The target was a DUF4352 domain-containing protein from a Chloroflexota bacterium.

Target sequence: MATSQAPAATAAPSLAPEPSQGTALLPDPSADHTIGERIVLSDFFEEQQAAITVVEAIQLRQSDPASGPQFAFLVEIEGLTASIHYNVQQFSMFDDESFEYQPEFGVQQPELEFGDLPKGRKVRGWLTFVGPDSSEYLELQWAPITTDPVFVRVLLP

Starting minibinder sequence: GRITEDVEVIDKERGDSVRAFIIVDDDGNPDIRLTSNGEKLRKLFKRLLKRLAKRAKKYKGKRRELLKKAIRKLVKAIQAILDARNR

Predicted starting complex, target first:
Amino acid sequence: MATSQAPAATAAPSLAPEPSQGTALLPDPSADHTIGERIVLSDFFEEQQAAITVVEAIQLRQSDPASGPQFAFLVEIEGLTASIHYNVQQFSMFDDESFEYQPEFGVQQPELEFGDLPKGRKVRGWLTFVGPDSSEYLELQWAPITTDPVFVRVLLP
Amino acid sequence: GRITEDVEVIDKERGDSVRAFIIVDDDGNPDIRLTSNGEKLRKLFKRLLKRLAKRAKKYKGKRRELLKKAIRKLVKAIQAILDARNR
């Protein structure tokens, strides 16, 4: 029972494991809006309400082949008025055939959920969708009640 | 002067509807009545707000700002309704 090693003796890093949660989706430089772009939304009075950035988009590794493919978007929202309301229910995803997908519970944390964001504050959260088996691109839509919707396009690799 | 706006949006296919009645008196005090009927109201509320914003643009100066302030109070009421519903 006296064979305990110092903790470092077996701590060699594994060279085989894949740390990825899935496959990164790609920016579309020809789109009006894509990954990494800070987009300012104005309300119906042309006053700035919020900014949104899609920070990252991935296709999640599918562990159950009977499940449809899952796509996740990390968004950052910044408040530009005294308070901006956000809710996951304001988001949709569209494929290249314009089929609409609703947000679903996902494994990426933290999830966006909902809240009120004071002026100058930011929030980040994941949005997850079950989406199409194939598509050339996807578009994330954010449609707050007070603004026109914005669309952020990403390409599948 | 007194501002009166009465806007109704109806989804004829489902029968859902939303209506806002806004009075702003000469002192700038708003009286806002919001009514709704039906289950899928998000698009109707957005259309209602867009129509009210368009009507506010017909006013100038202080009257426009007073109506915009009233509409923003209405937005908070609408957001509370939508957050409380599962639709």

All structures and binding outcomes here came from computation rather than experiment.

## Candidate 1: K46E+L49E+Q79L+L82W

With K46E+L49E+Q79L+L82W in the binder, predicted affinity was far lower. In the starting design, binder K46 hydrogen-bonded to the target backbone at P144 and T147, and both it and L49 lay against target F44 and I145. Putting negative charges on that greasy patch was plausibly costly. But the candidate could not be placed reliably on the target, and the second-helix substitutions may have contributed too.

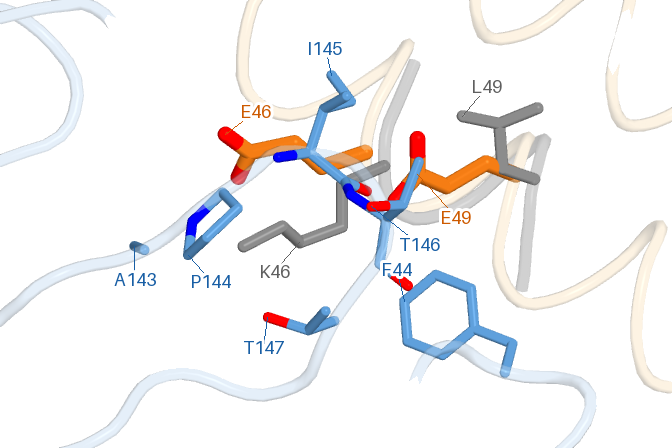
K46E+L49E is laid onto the parent's pose near target F44, P144, I145 and T147, with old side chains gray, new ones orange and target residues blue. In every panel, a dashed line is a polar contact in that particular model; the discussion ignores those that don't recur across predictions.

## Candidate 2: R42K+A53G+R72E+R87K

R42K+A53G+R72E+R87K was computed to be unfavorable. Binder R42 and R87 had only grazed the target, whereas A53 had rested on target F44 and F45, and binder R72 had formed salt bridges with target D43 and E47. We might suspect charge repulsion at 72, or a helix loosened by glycine, though there was no dependable model of the complex to check.

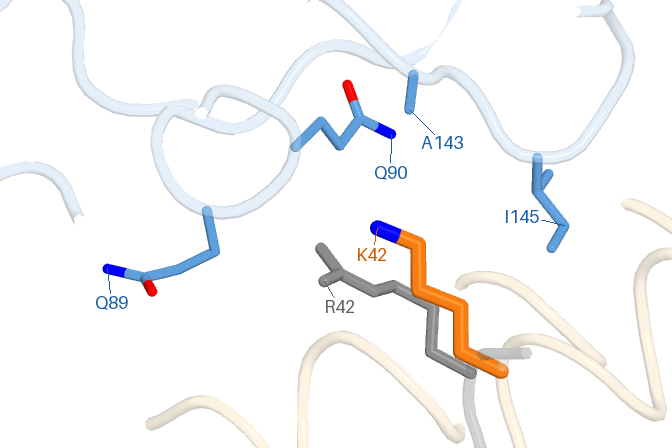
Binder R42K is shown with target Q89, Q90, A143 and I145.

## Candidate 3: R42D+F45Y+A53H+K68E

Next came R42D+F45Y+A53H+K68E, and predicted affinity was lower. Binder H53 kept alanine's packing and added a hydrogen bond to the backbone of target F44. Binder E68, however, lost lysine's salt bridge to target E47 and most of its contact with target F45. Those losses may have outweighed the gain, although the substitutions were not separated.

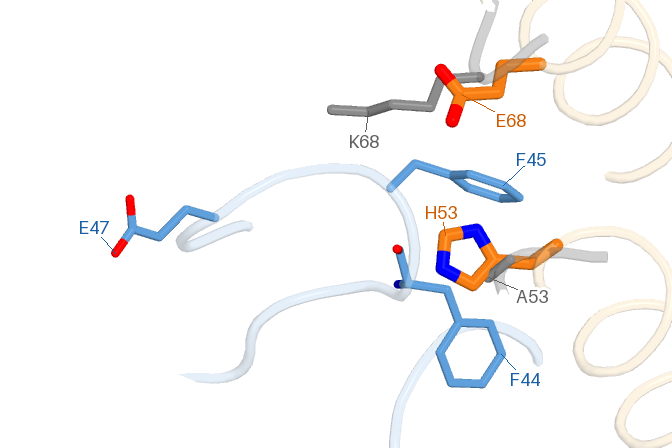
Binder A53H+K68E appears beside target F44, F45 and E47.

## Candidate 4: S17R

S17R left predicted affinity essentially unchanged. This position sat on the binder's second strand, where neither serine nor arginine made lasting contact with the target, so the added charge presumably had no partner there.

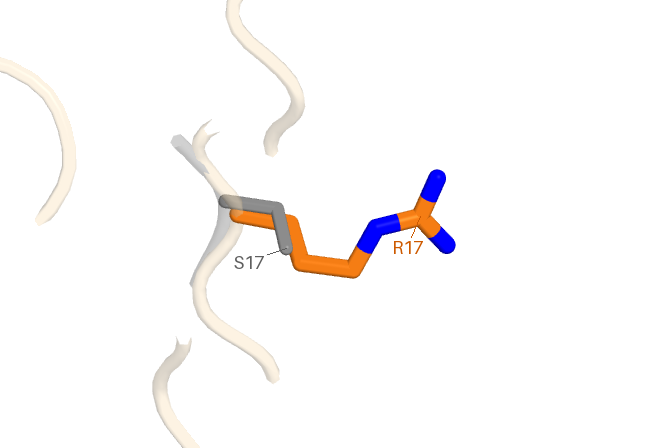
Binder S17R is shown with no target residue near enough to draw.

## Candidate 5: L82F

L82F, on the second helix, was computed to be about neutral. Leucine had brushed target Q89 and I145, and phenylalanine merely brushed N87 and Q89. Elsewhere, binder R72 gained contacts with target F45 and Q48, while binder E65 approached the like-charged target E47. Those shifts may have offset each other.

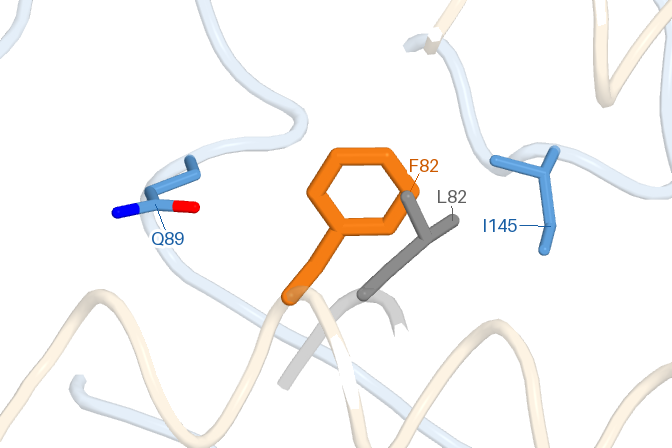
Binder L82F is shown near target Q89 and I145.

## Candidate 6: F45W+A56Y+V75Q+I78M

For F45W+A56Y+V75Q+I78M, predicted affinity was much lower. The small binder A56 had sat against target F45, and binder V75 against target T146, while binder F45 and I78 had only skimmed target I145. Larger side chains may have crowded this face, but the candidate's placement was too uncertain to tell. The starting design remained the parent sequence.

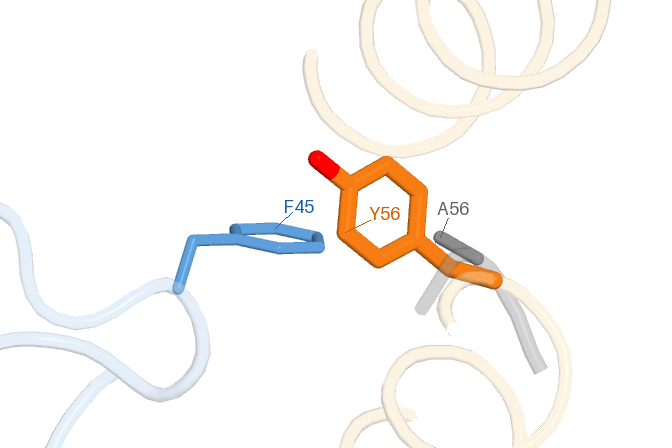
Binder A56Y is drawn with target F45.

## Candidate 7: K68M

K68M, on the second helix, was computed to be strongly favorable, and it entered the parent sequence. Lysine had leaned on target F45 and formed a salt bridge with target E47; methionine packed against both. Around it, binder L49 shifted from target F44 to F45, binder R64 hydrogen-bonded to the backbone of target F45, and the binder's own F45 settled onto target I145.

Notice that the gain came despite losing lysine's salt bridge, and that between binder R72 and target D43. A flexible, nonpolar side chain apparently suited the target's aromatic ring better than a charged one.

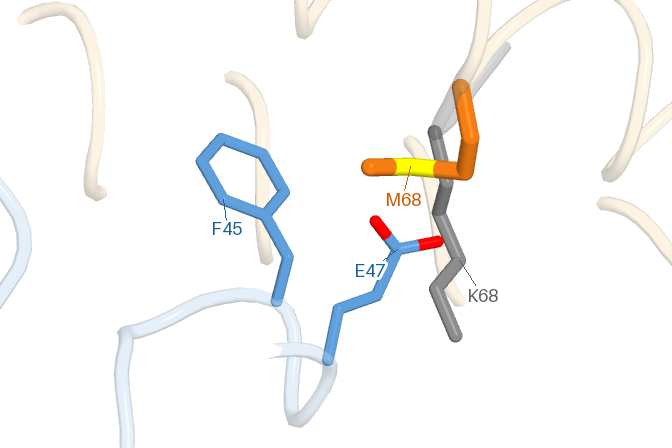
Binder K68M is shown beside target F45 and E47.

## Candidate 8: R87Y

With R87Y, predicted affinity stayed about level with the new parent sequence. Arginine, at the binder's C-terminus, had rested against target F114, while tyrosine found no stable partner. That particular contact seemed to be worth little.

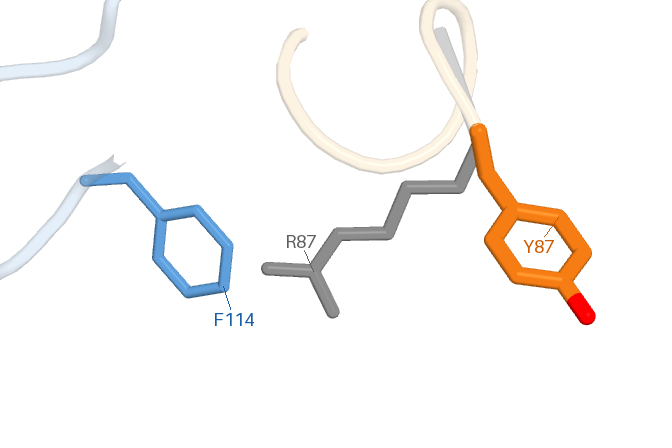
Binder R87Y appears with target F114.

## Candidate 9: K50I

K50I, on the first helix, made little difference to predicted affinity and was not kept. Isoleucine preserved the packing against target F44 but gave up the salt bridge to target D148. Perhaps the packing mattered more, since charges often gain little by pairing when water can solvate them instead.

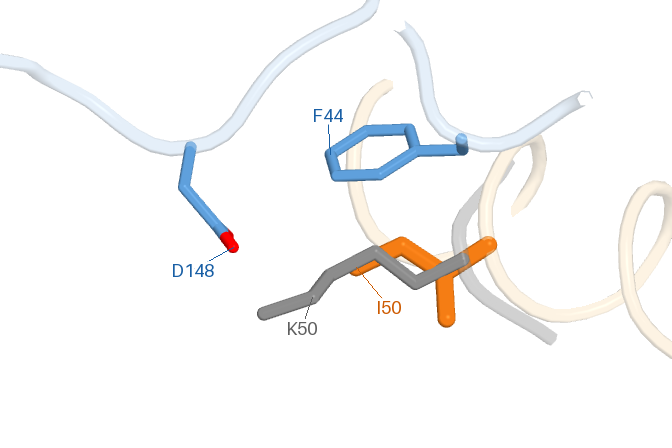
Binder K50I is shown with target F44 and D148.

## Candidate 10: L49Y

L49Y was computed to be strongly unfavorable. On the first helix, leucine had spanned target F45 and I145, whereas tyrosine met F44, I145 and T146. New contacts appeared elsewhere, but binder F45 left target I145, binder K46 left target F44, and binder R64 lost its backbone hydrogen bond. The larger, more polar ring probably could not fit without disturbing its neighbors.

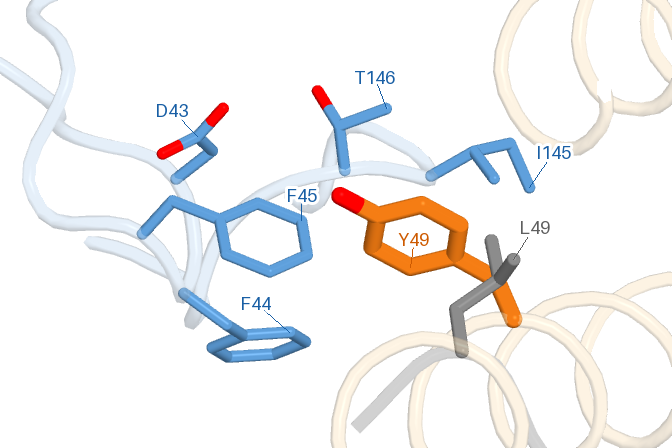
Binder L49Y is drawn among target D43, F44, F45, I145 and T146.

## Candidate 11: Q79N

Q79N gave higher predicted affinity and joined K68M in the parent sequence. Both amides lay against target H85 from the second helix, so the contacts did not explain the gain. Asparagine, shorter by a methylene group, may simply have fitted more comfortably.

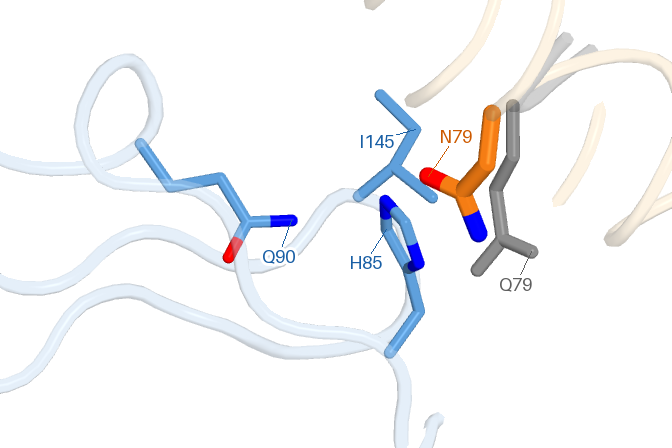
Binder Q79N is shown near target H85, Q90 and I145.

## Candidate 12: L49Y+K50Y+I71S+L82F

After L49Y+K50Y+I71S+L82F, predicted affinity was far lower. Binder positions 49 and 71 both lost their hold on target F45, as did the unchanged binder L52. Binder Y50 lacked the salt bridge to target D148, and binder F82 lost the packing that leucine by then made against target I145. L49Y had been damaging alone, which made it a likely contributor, but the others may have shared in uncovering target F45.

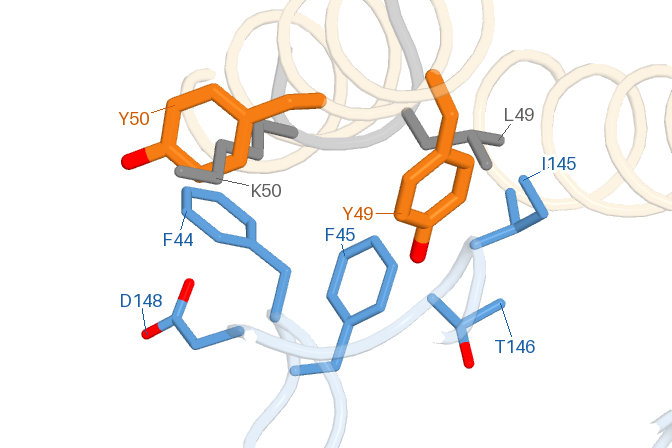
Binder L49Y+K50Y appears with target F44, F45, I145, T146 and D148.

## Candidate 13: N79H

N79H was computed to be unfavorable. Histidine kept the contact with target H85 and also reached target I145. That isoleucine gained binder I78 as a partner but lost binder F45. So reaching more of the target did not help, and the comparison with both glutamine and histidine suggested that this spot preferred a compact side chain.

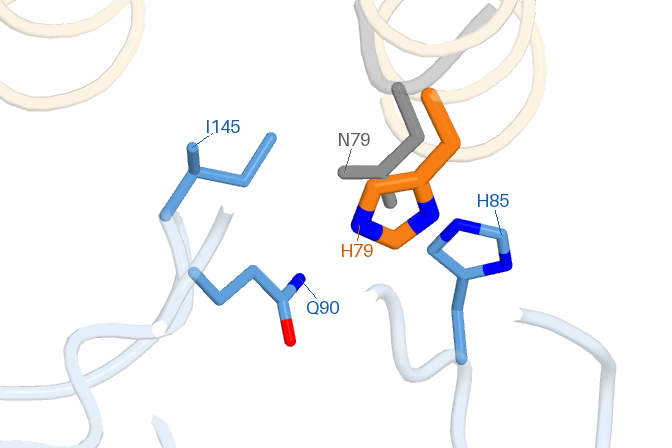
Binder N79H is drawn near target H85, Q90 and I145.

## Candidate 14: D83R

With D83R, late in the second helix, predicted affinity was lower. Aspartate had hydrogen-bonded to target H85 and N87, and arginine exchanged those bonds for contact with target F114. The short carboxylate, a good hydrogen-bond acceptor, seemed the better match for these polar strand residues.

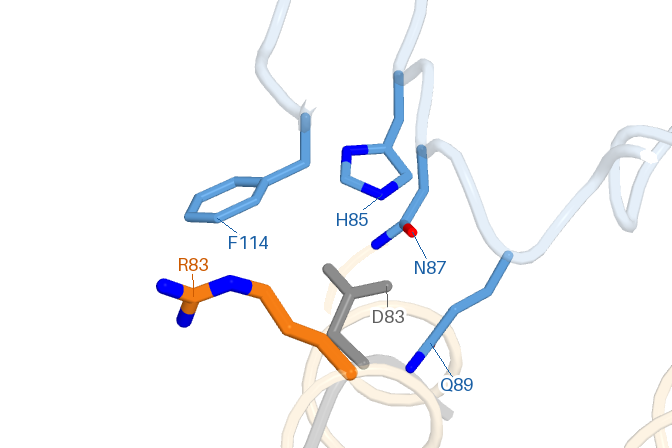
Binder D83R is shown with target H85, N87, Q89 and F114.

## Candidate 15: G1N+R42S+R72Y+N86G

G1N+R42S+R72Y+N86G was computed to be favorable, and the whole set passed into the parent sequence. Binder R72 had formed a salt bridge with target E47. Tyrosine instead hydrogen-bonded to target D43 and lay against target F45, E47 and Q48, a mixed surface plausibly suited to a ring with a polar tip.

Binder position 1 stayed clear of the target, 42 remained marginal, and 86 lost its contact with target Q89. R72Y therefore offered the clearest explanation, but it was never tested alone, so we cannot assign it the credit.

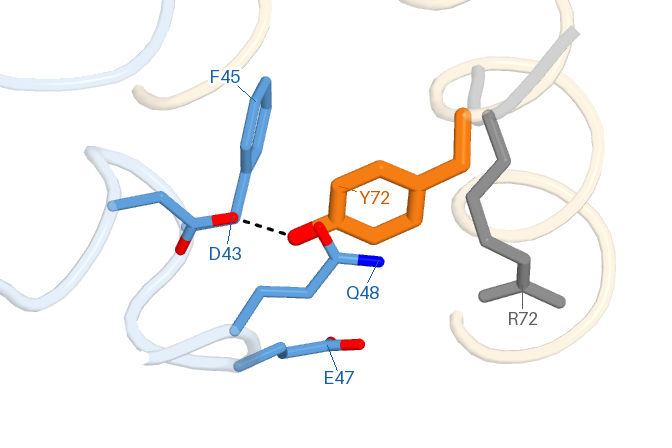
Binder R72Y appears among target D43, F45, E47 and Q48.

## Candidate 16: K50W+A53L+R64N+R87H

K50W+A53L+R64N+R87H brought much lower predicted affinity. In the parent sequence, binder K50 and A53 sat against target F44, and binder R64 bonded to target E47 and the backbone of target F45. Binder R87 by then hydrogen-bonded to target Q102 and the Q89 backbone. Added bulk or the loss of arginine's reach could each have hurt, but no trustworthy bound arrangement emerged to distinguish them.

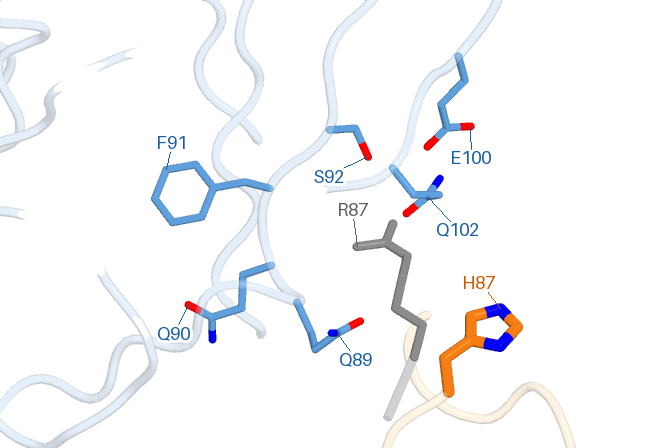
Binder R87H is laid onto the parent's pose near target Q89, Q90 and Q102.

## Candidate 17: K46W+M68Y+I71M+R87H

K46W+M68Y+I71M+R87H was computed to be highly unfavorable. It replaced the binder lysine that bonded to the target backbone at P144 and T147, the methionine and isoleucine that cradled target F45, and the terminal arginine. Rigid rings may have been poor replacements for flexible chains, though the modelled complex was too uncertain to reveal the new contacts.

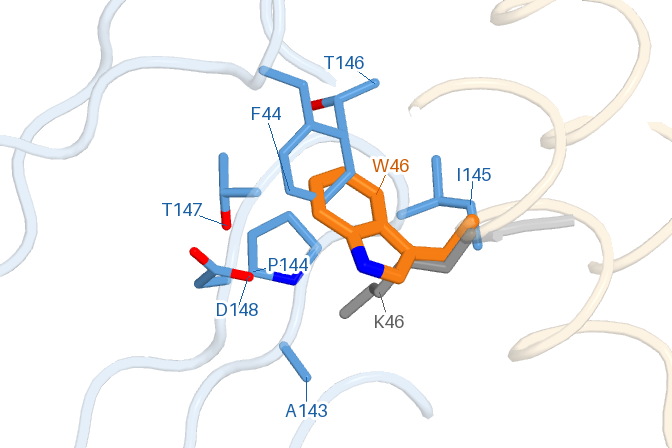
Binder K46W is overlaid on the parent's pose beside target F44, P144, I145 and T147.

## Candidate 18: V75T

For V75T, on the second helix, predicted affinity was lower. Threonine resembled valine in shape and still met target T146, but binder L49 lost its contact with target F45. Exchanging a methyl group for a hydroxyl may have unsettled the nearby nonpolar packing.

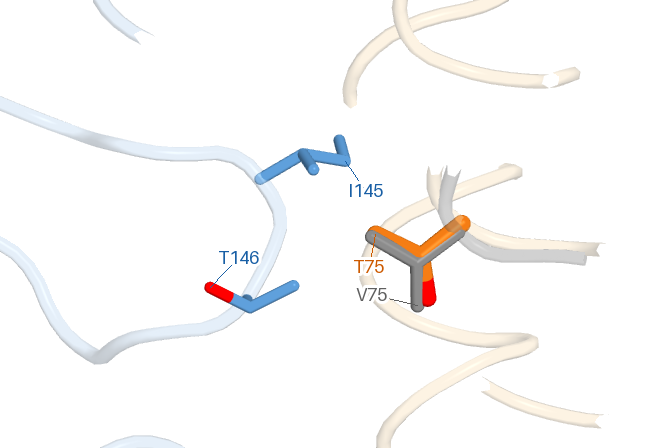
Binder V75T is shown with target I145 and T146.

## The design and its lessons

The best design overall was candidate 15, carrying G1N+R42S+K68M+R72Y+Q79N+N86G. Its predicted affinity was far higher than that of the starting design, and its interface was modelled with confidence.

Final sequence: NRITEDVEVIDKERGDSVRAFIIVDDDGNPDIRLTSNGEKLSKLFKRLLKRLAKRAKKYKGKRRELLMKAIYKLVKAINAILDARGR

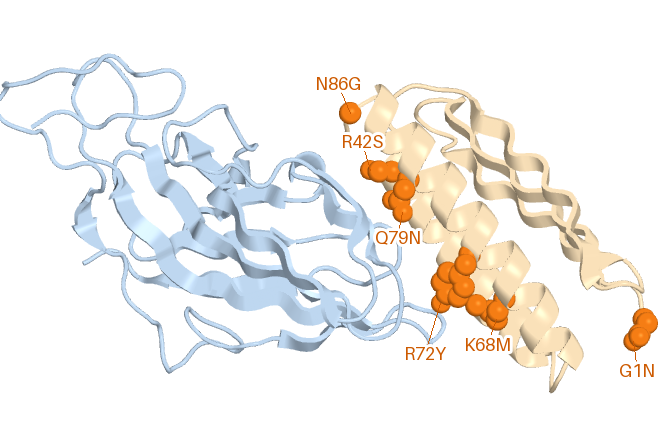
The whole final complex is shown with the target pale blue, the binder pale orange and side chains that differ from the start as orange spheres.

So what did this target want? Above all, the predictions favored snug, nonpolar cover for its loop residues F44, F45 and I145. Binder L49, L52, A53, M68 and I71 gathered around target F45, while binder F45, L49 and L82 covered target I145. The clearest evidence on the binder side supported methionine over lysine at 68, leucine over tyrosine at 49, and valine over threonine at 75.

Around that core, the predictions favored well-placed polar groups: a short asparagine at binder 79 beside target H85, and aspartate at binder 83 for target H85 and N87. The best design also used binder K46 and R64 to reach the target backbone, and binder Y72 to reach target D43, although none of these was tested alone. Binder positions 17, 50, 82 and 87 tolerated the single substitutions tried.

The things to avoid, according to the predictions, were extra bulk at binder 49 or 79, added polarity at 75, and arginine at 83. Combinations that put acidic or large side chains against the target's hydrophobic loops were also computed to be unfavorable, with the notable exception of the set containing Y72, whose ring met target F45 while its hydroxyl had polar neighbors within reach.